Scientist: How does a small protein grip an exposed helix where greasy leucines, isoleucines and valines alternate with charged and polar side chains? That is the problem posed by this STY1053 family phage-associated protein from Enterobacteriaceae.

The target sequence: MKYLVTSGAVLRFTDGSQVELTPGVHSFEKYVTEHWAFSAHARAIDEDEIKQNQGGEDLSQKIAELESTITGLQQQVDEKDSAITGLQQQVDDLTDKLASQEAGNAKKQPSTNK

The starting minibinder: SILERIERGLKEMRELAERIKELAKEILRELRGELSEIRIERFERIVERNERIIERIERLLERLN

Predicted structure:
């Protein structure tokens, strides 16, 4: 079970040990949650409440993830553009070669086609 | 064939550019309140750039057909 710590505190136990509560969402062992002061600084939350409380942070994280996705996709677009440009150059080279062969064939073809 | 490779590459590039455009539009539509003006302008330019890429691809595909 997870808890929302609403204020910072240090819990002292009878064996002399201490546990620090820091603001935020944390999981705690059962003995910590049973401390008499624990409920003054934390409350239990469930999975649906965690999502609601993190709604603003979820949006900021979602934006960052979408930006990262866009950057990766843009890199893929740039890589494909470079590859297509290379293939287009090959088509242009072949087209020029074919045009040169037709020019040469035109000079020979009248003499052989007759 | 080299022309089939070009056509396939153009179609794949169009799909990527459309996805980028739609992601940027989604951010601008749904999350605008979470963005600074500089980031809003950046996403608007991403949309415009990819619209131009798609237009170029469509002209090239028409030329192949």
């Amino acid at each position: 079970m997870k808890y929302l710590v609403t204020s910072g505190a240090v819990l002292r136990f009878t064996d002399g040990s201490q546990v620090e509560l820091t603001p935020g969402v944390h999981s705690f062992e059962k003995y910590v949650t049973e401390h008499w002061a624990f409920s003054a600084h934390a409350r239990a939350i469930d999975e649906d409440e965690i999502k609601q409380n993190q709604g603003g942070e979820d949006l900021s994280q979602k934006i960052a993830e979408l930006e990262s996705t866009i950057t990766g996709l843009q890199q893929q677009v740039d890589e494909k553009d470079s590859a297509i440009t290379g293939l287009q150059q090959q088509v242009d080279d072949l087209t020029d070669k074919l045009a040169s062969q037709e020019a040469g064939n035109a000079k020979k073809q009248p003499s052989t086609n007759k | 064939s080299i022309l089939e490779r070009i056509e396939r590459g153009l179609k794949e590039m169009r799909e990527l550019a459309e996805r980028i455009k739609e992601l940027a539009k989604e951010i601008l539509r749904e999350l605008r309140g979470e963005l600074s003006e500089i980031r809003i302008e950046r996403f608007e330019r991403i949309v415009e750039r990819n619209e131009r890429i798609i237009e170029r691809i469509e002209r090239l595909l028409e030329r192949l057909n």

Colleague: The binder lays two helices along target L59 through V91, the first supplying mostly hydrophobic contacts, the second mostly polar ones. All structures and binding effects here are computed, with no experimental test.

Scientist: What does L3->I + R39->L + F43->W do?

Colleague: Predicted affinity falls. Originally, L3 touches target V91, R39 pairs with target E67, and F43 rests against target E67 and I70. Leucine cannot keep that salt bridge, but the variant has no reliable placement, leaving the cause uncertain.

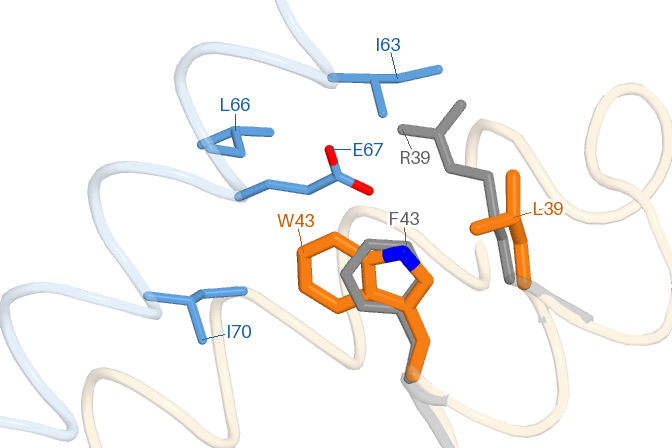
F43->W and R39->L overlaid on the earlier pose near target E67 and I70, with old side chains gray, new ones orange and target residues blue. These views use one predicted model apiece and draw its polar contacts as dashes; the text follows the consensus of the predictions, so the two can differ.

Scientist: And I6->V + L16->R + R56->L?

Colleague: This is predicted to weaken binding, with no dependable pose. Valine shortens the side chain meeting target L87, arginine brings positive charge near target V77 and K80, and leucine forfeits the pairing with target D81. Any could contribute.

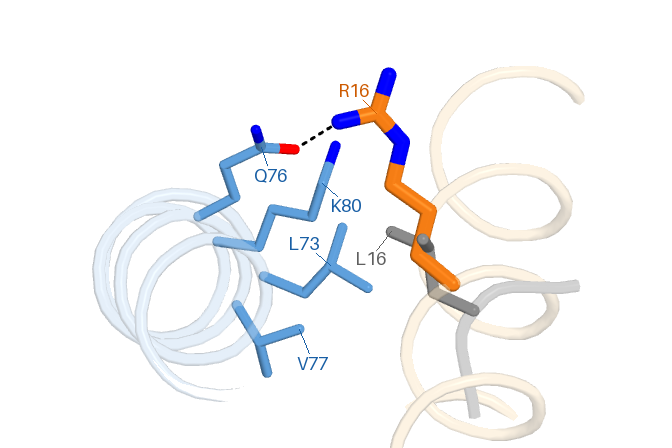
L16->R near target Q76, V77 and K80.

Scientist: How about L16->K + E26->A + I27->F?

Colleague: The modelled interface deteriorates, and the binder's position is unclear. Lysine might repel target K80, alanine gives up the salt bridge to target K62, and phenylalanine adds bulk where I27 meets target L66.

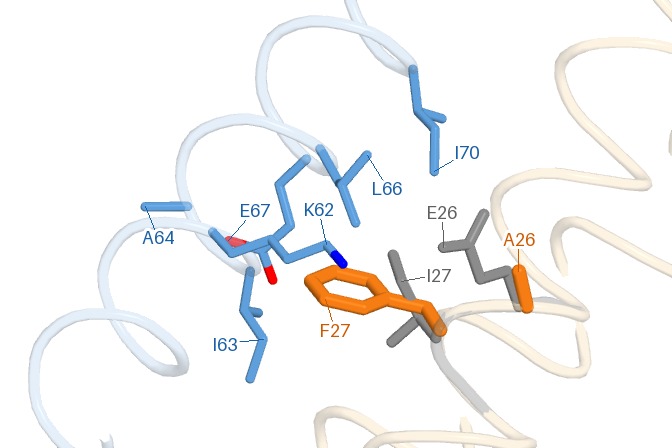
I27->F and E26->A overlaid on the earlier pose near target K62 and L66.

Scientist: What happens with E12->M + L31->I + R49->Y?

Colleague: The modelled interaction gets weaker. No trustworthy arrangement emerges, but the charges that pair with target K80 and D78 are gone. Isoleucine also reshapes the side chain covering target L59 and I63.

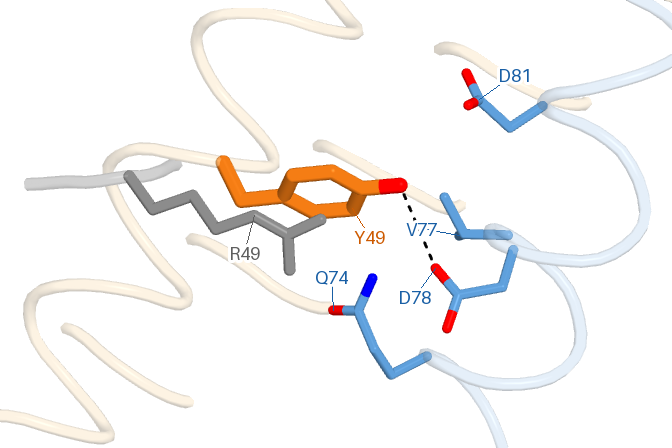
R49->Y near target Q74 and D78.

Scientist: Next is I27->L + R42->L + I53->P.

Colleague: That is predicted to impair binding, and the pose is unresolved. I27 contacts target L66, while R42 and I53 only graze the target. Proline could disrupt the binder's second helix, though this round cannot isolate it.

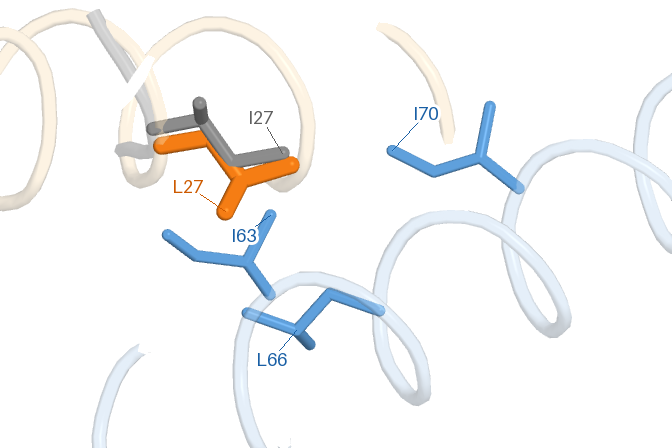
I27->L near target I63, L66 and I70.

Scientist: And R5->V + R19->M + R56->I?

Colleague: Predicted affinity falls, without a credible pose. R5 lies against target L87, R19 brushes target L73, and R56 pairs with target D81. Hydrophobic substitutes may not repay the lost reach and charge.

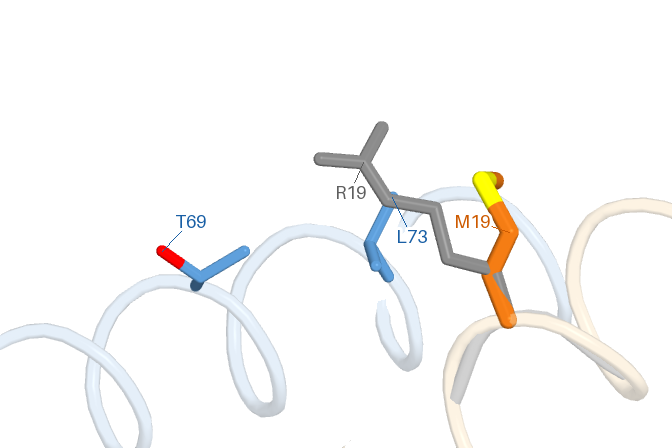
R19->M overlaid on the earlier pose near target T69 and L73.

Scientist: What about I6->L + G9->A + I27->M?

Colleague: The modelled interface improves, making this the working design. L6 keeps target L87 and adds target I84, which A9 now presses against where glycine hardly reached. Alanine also favors helices. M27 retains target L66, and binder E30 gains a salt bridge to target K62. Better coverage of target I84 plausibly helps, but the replacements share the credit.

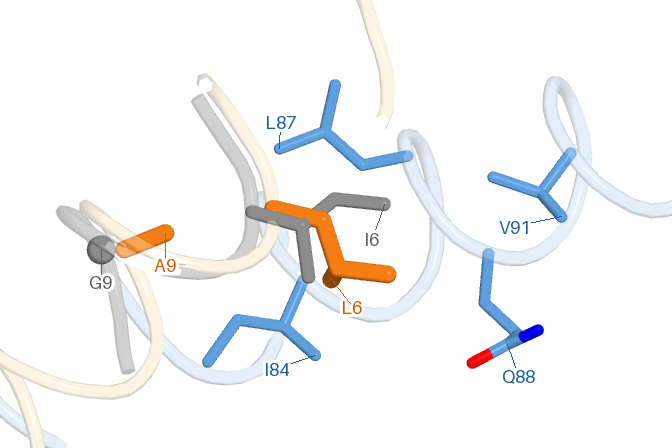
I6->L and G9->A near target I84 and L87.

Scientist: From there, E26->Q + L31->V + R39->Q?

Colleague: The modelled interaction gets weaker. The neutral glutamines lose the salt bridges to target K62 and E67, a likely cost. The smaller V31 keeps target I63 but trades target K62 for L59.

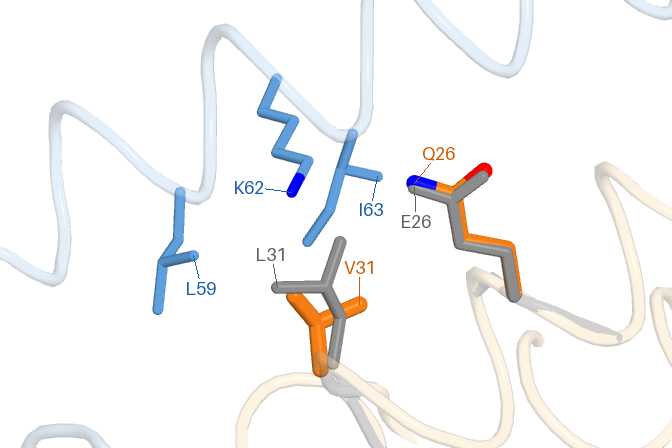
L31->V and E26->Q near target L59, K62 and I63, with the old binder overlaid on the new pose.

Scientist: What comes of M13->H + R19->M + E30->Y?

Colleague: Predicted affinity falls sharply, leaving no convincing pose. M13 nestles among target V77, K80, D81 and I84, where a rigid ring may fit poorly. The contact with target L73 also changes, and tyrosine cannot preserve the ionic pairing with target K62.

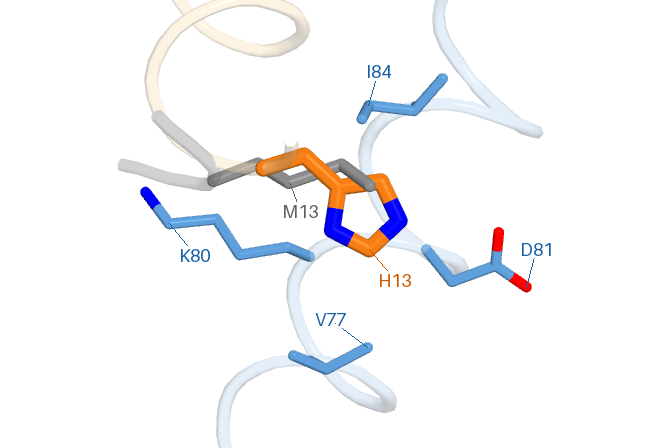
M13->H near target V77, K80, D81 and I84.

Scientist: And L6->Q + M27->Y + F43->N?

Colleague: These are predicted to weaken binding greatly. The placement is uncertain, but each adds polarity where a hydrophobic side chain meets the target: at its I84 and L87, its L66, and its I70, respectively.

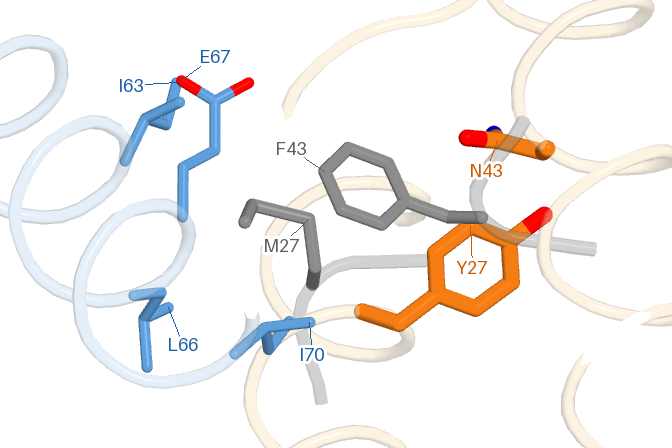
M27->Y and F43->N overlaid on the earlier pose near target L66, E67 and I70.

Scientist: What does F43->R do alone?

Colleague: The modelled interface deteriorates severely. Arginine might seem suited to target E67, yet no reliable pose forms. Phenylalanine also covers target I70, so its flat, nonpolar face probably matters more than another charge.

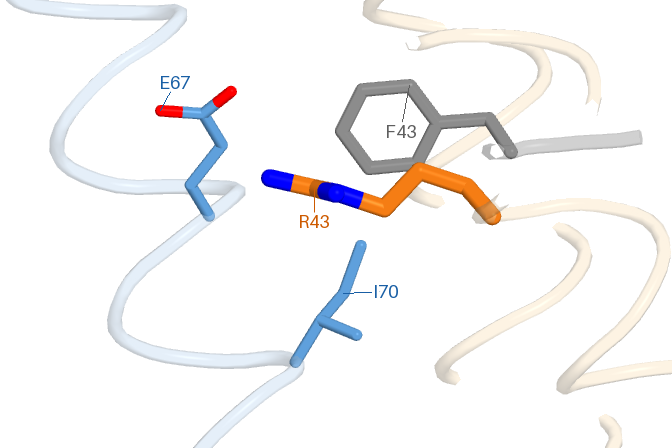
F43->R overlaid on the earlier pose near target E67 and I70.

Scientist: How does L10->R + L16->Q + R42->Y fare?

Colleague: The modelled interaction gets much weaker, with no settled placement. R42 has no persistent contact to lose, but L10 covers target I84, and L16 target Q76 and V77. Making those leucines polar is a plausible cause.

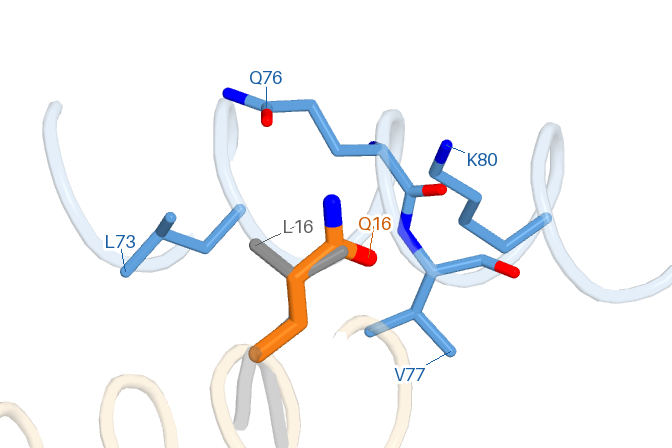
L16->Q overlaid on the earlier pose near target Q76 and V77.

Scientist: And E12->Y + L35->F + R39->Y?

Colleague: This is predicted to impair binding substantially, and the geometry is doubtful. The tyrosines sacrifice salt bridges to target K80 and E67, while phenylalanine enlarges a binder loop residue touching target I63.

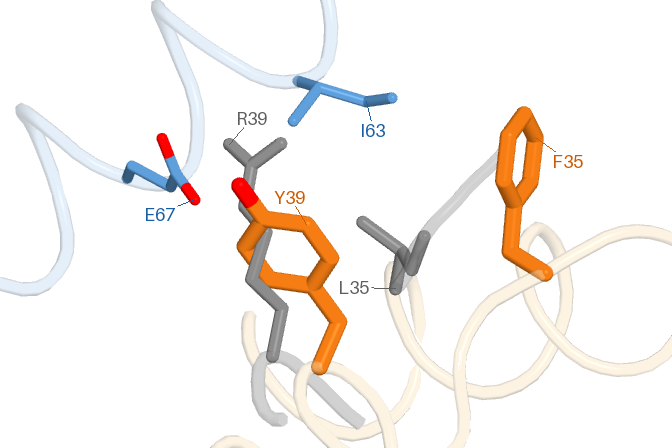
L35->F and R39->Y overlaid on the earlier pose near target I63 and E67.

Scientist: What about M27->H?

Colleague: Predicted affinity falls. Histidine keeps target L66 and adds target I63, but a polar ring probably suits them less than flexible methionine. Nearby, binder E26 and L31 lose their contacts with target K62.

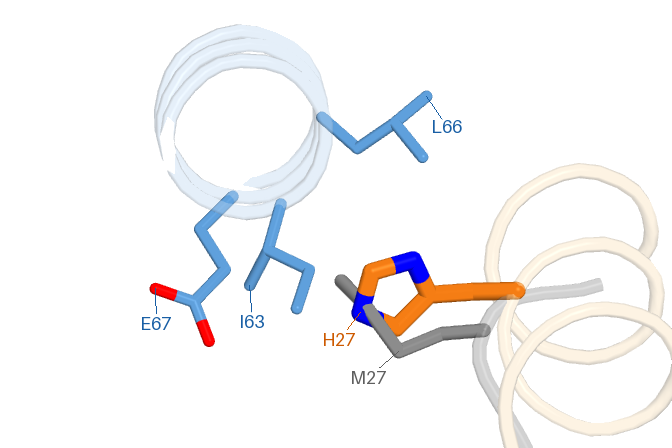
M27->H near target I63, L66 and E67.

Scientist: Then I2->Q + E34->Y + R39->K?

Colleague: The modelled interface deteriorates. Q2 turns packing against target Q90 into a hydrogen bond, and K39 keeps the salt bridge to target E67. However, Y34 holds only target L59, dropping target I63, and binder E26 and E30 both release target K62, which may outweigh the gains.

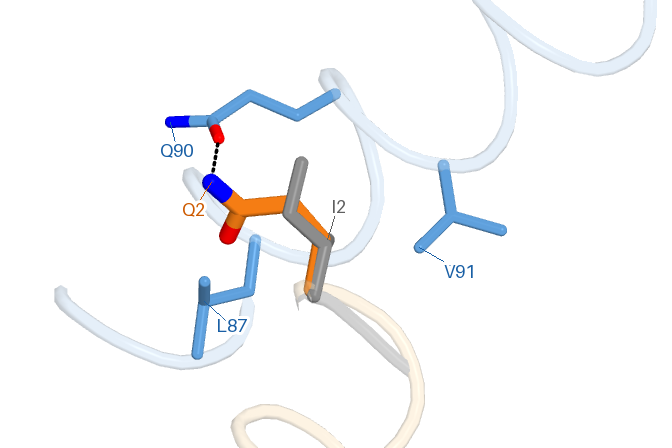
I2->Q near target Q90, with the old binder overlaid on the new pose.

Scientist: What does L31->Y do?

Colleague: It is predicted to strengthen binding and joins the working design. Leucine reaches target K62 and I63; tyrosine also spans target L59 and L66. That broader coverage seems to compensate for losing the salt bridges from binder E26 and E30 to target K62.

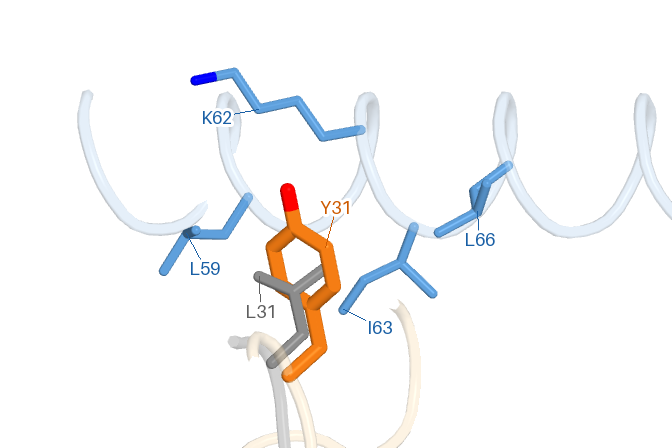
L31->Y near target L59, K62, I63 and L66.

Scientist: And L6->A + L10->R + R42->K?

Colleague: The modelled interaction gets far weaker. A6 keeps target L87 but loses target I84 and Q88. R10 hydrogen-bonds to target Q88 while placing a charged side chain against target I84. K42 preserves the salt bridge R42 now makes with target E67, so the first two look more suspect.

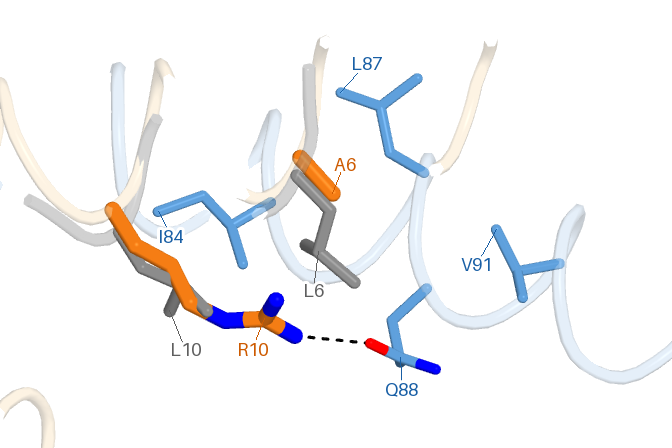
L6->A and L10->R near target I84, L87 and Q88.

Scientist: How about A9->G + L10->R + E34->K?

Colleague: Predicted affinity falls steeply. Glycine scarcely reaches target I84, R10 repeats its contacts with target I84 and Q88, and K34 loses target I63. Every round containing L10->R fares much worse, although none tests it alone.

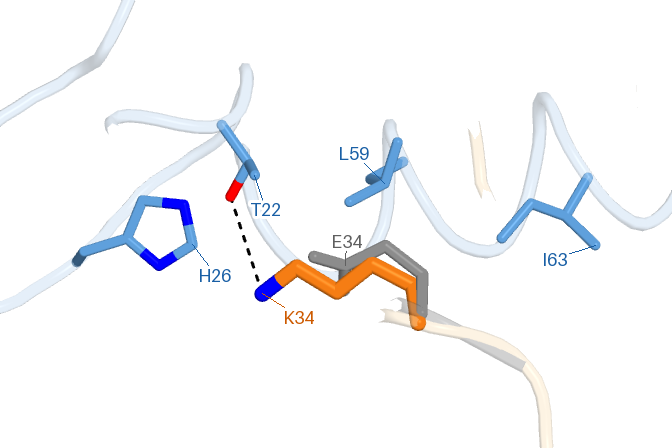
E34->K near target L59 and I63, with the old binder overlaid on the new pose.

Scientist: And M13->N + I20->V + I53->Y?

Colleague: Together they are predicted to improve binding and are kept. N13 gives up target D81 but retains target V77, K80 and I84, adding a hydrogen bond to the V77 backbone. V20 keeps target L73 and Q74 while releasing target V77. Where I53 only skimmed that valine, Y53 leans on it and hydrogen-bonds to target D81. Well-matched polar partners may explain the gain, but the contributions cannot be separated.

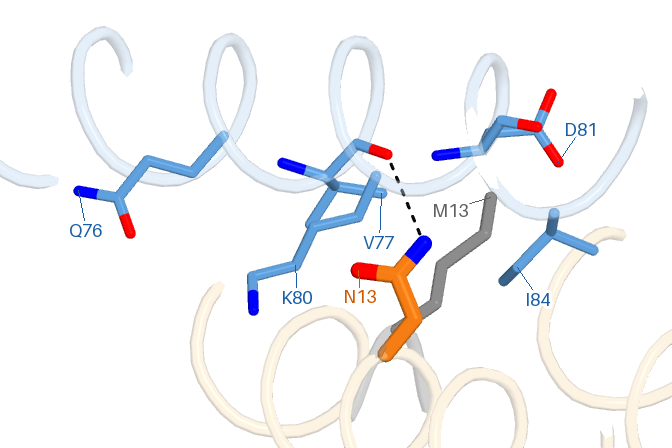
M13->N near target V77, K80, D81 and I84.

Scientist: Which design comes out best overall?

Colleague: This latest one, carrying I6->L + G9->A + M13->N + I20->V + I27->M + L31->Y + I53->Y. Its predicted affinity rises far above the start's, with a confidently modelled interface.

Its sequence: SILERLERALKENRELAERVKELAKEMLREYRGELSEIRIERFERIVERNERYIERIERLLERLN

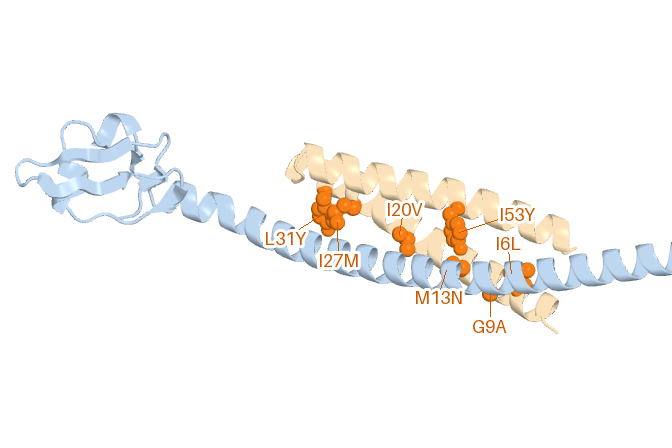
The final complex, with the target pale blue, the binder pale orange and side chains differing from the start as orange spheres.

Scientist: So what does this target want from a binder?

Colleague: The predictions favor nonpolar cover along its helix: binder L6, A9 and L10 over target I84 and L87, and binder L16 and V20 over target V77 and L73. Around target L59 through I70, they favor flexible methionine at binder position 27 and aromatic rings at 31 and 43, the positions with evidence from single replacements.

They also favor polar groups with definite partners: binder N13 with the target V77 backbone, binder N50 with target Q74, binder Y53 with target D81, and binder arginines 39, 42, 49 and 56 with target E67, D78 and D81. They argue against arginine at binder position 43 and histidine at 27. More tentatively, they discourage polar residues at binder positions 6, 10 and 16, shrinking 6 or 9, proline within a helix, and giving up salt bridges without better packing in return.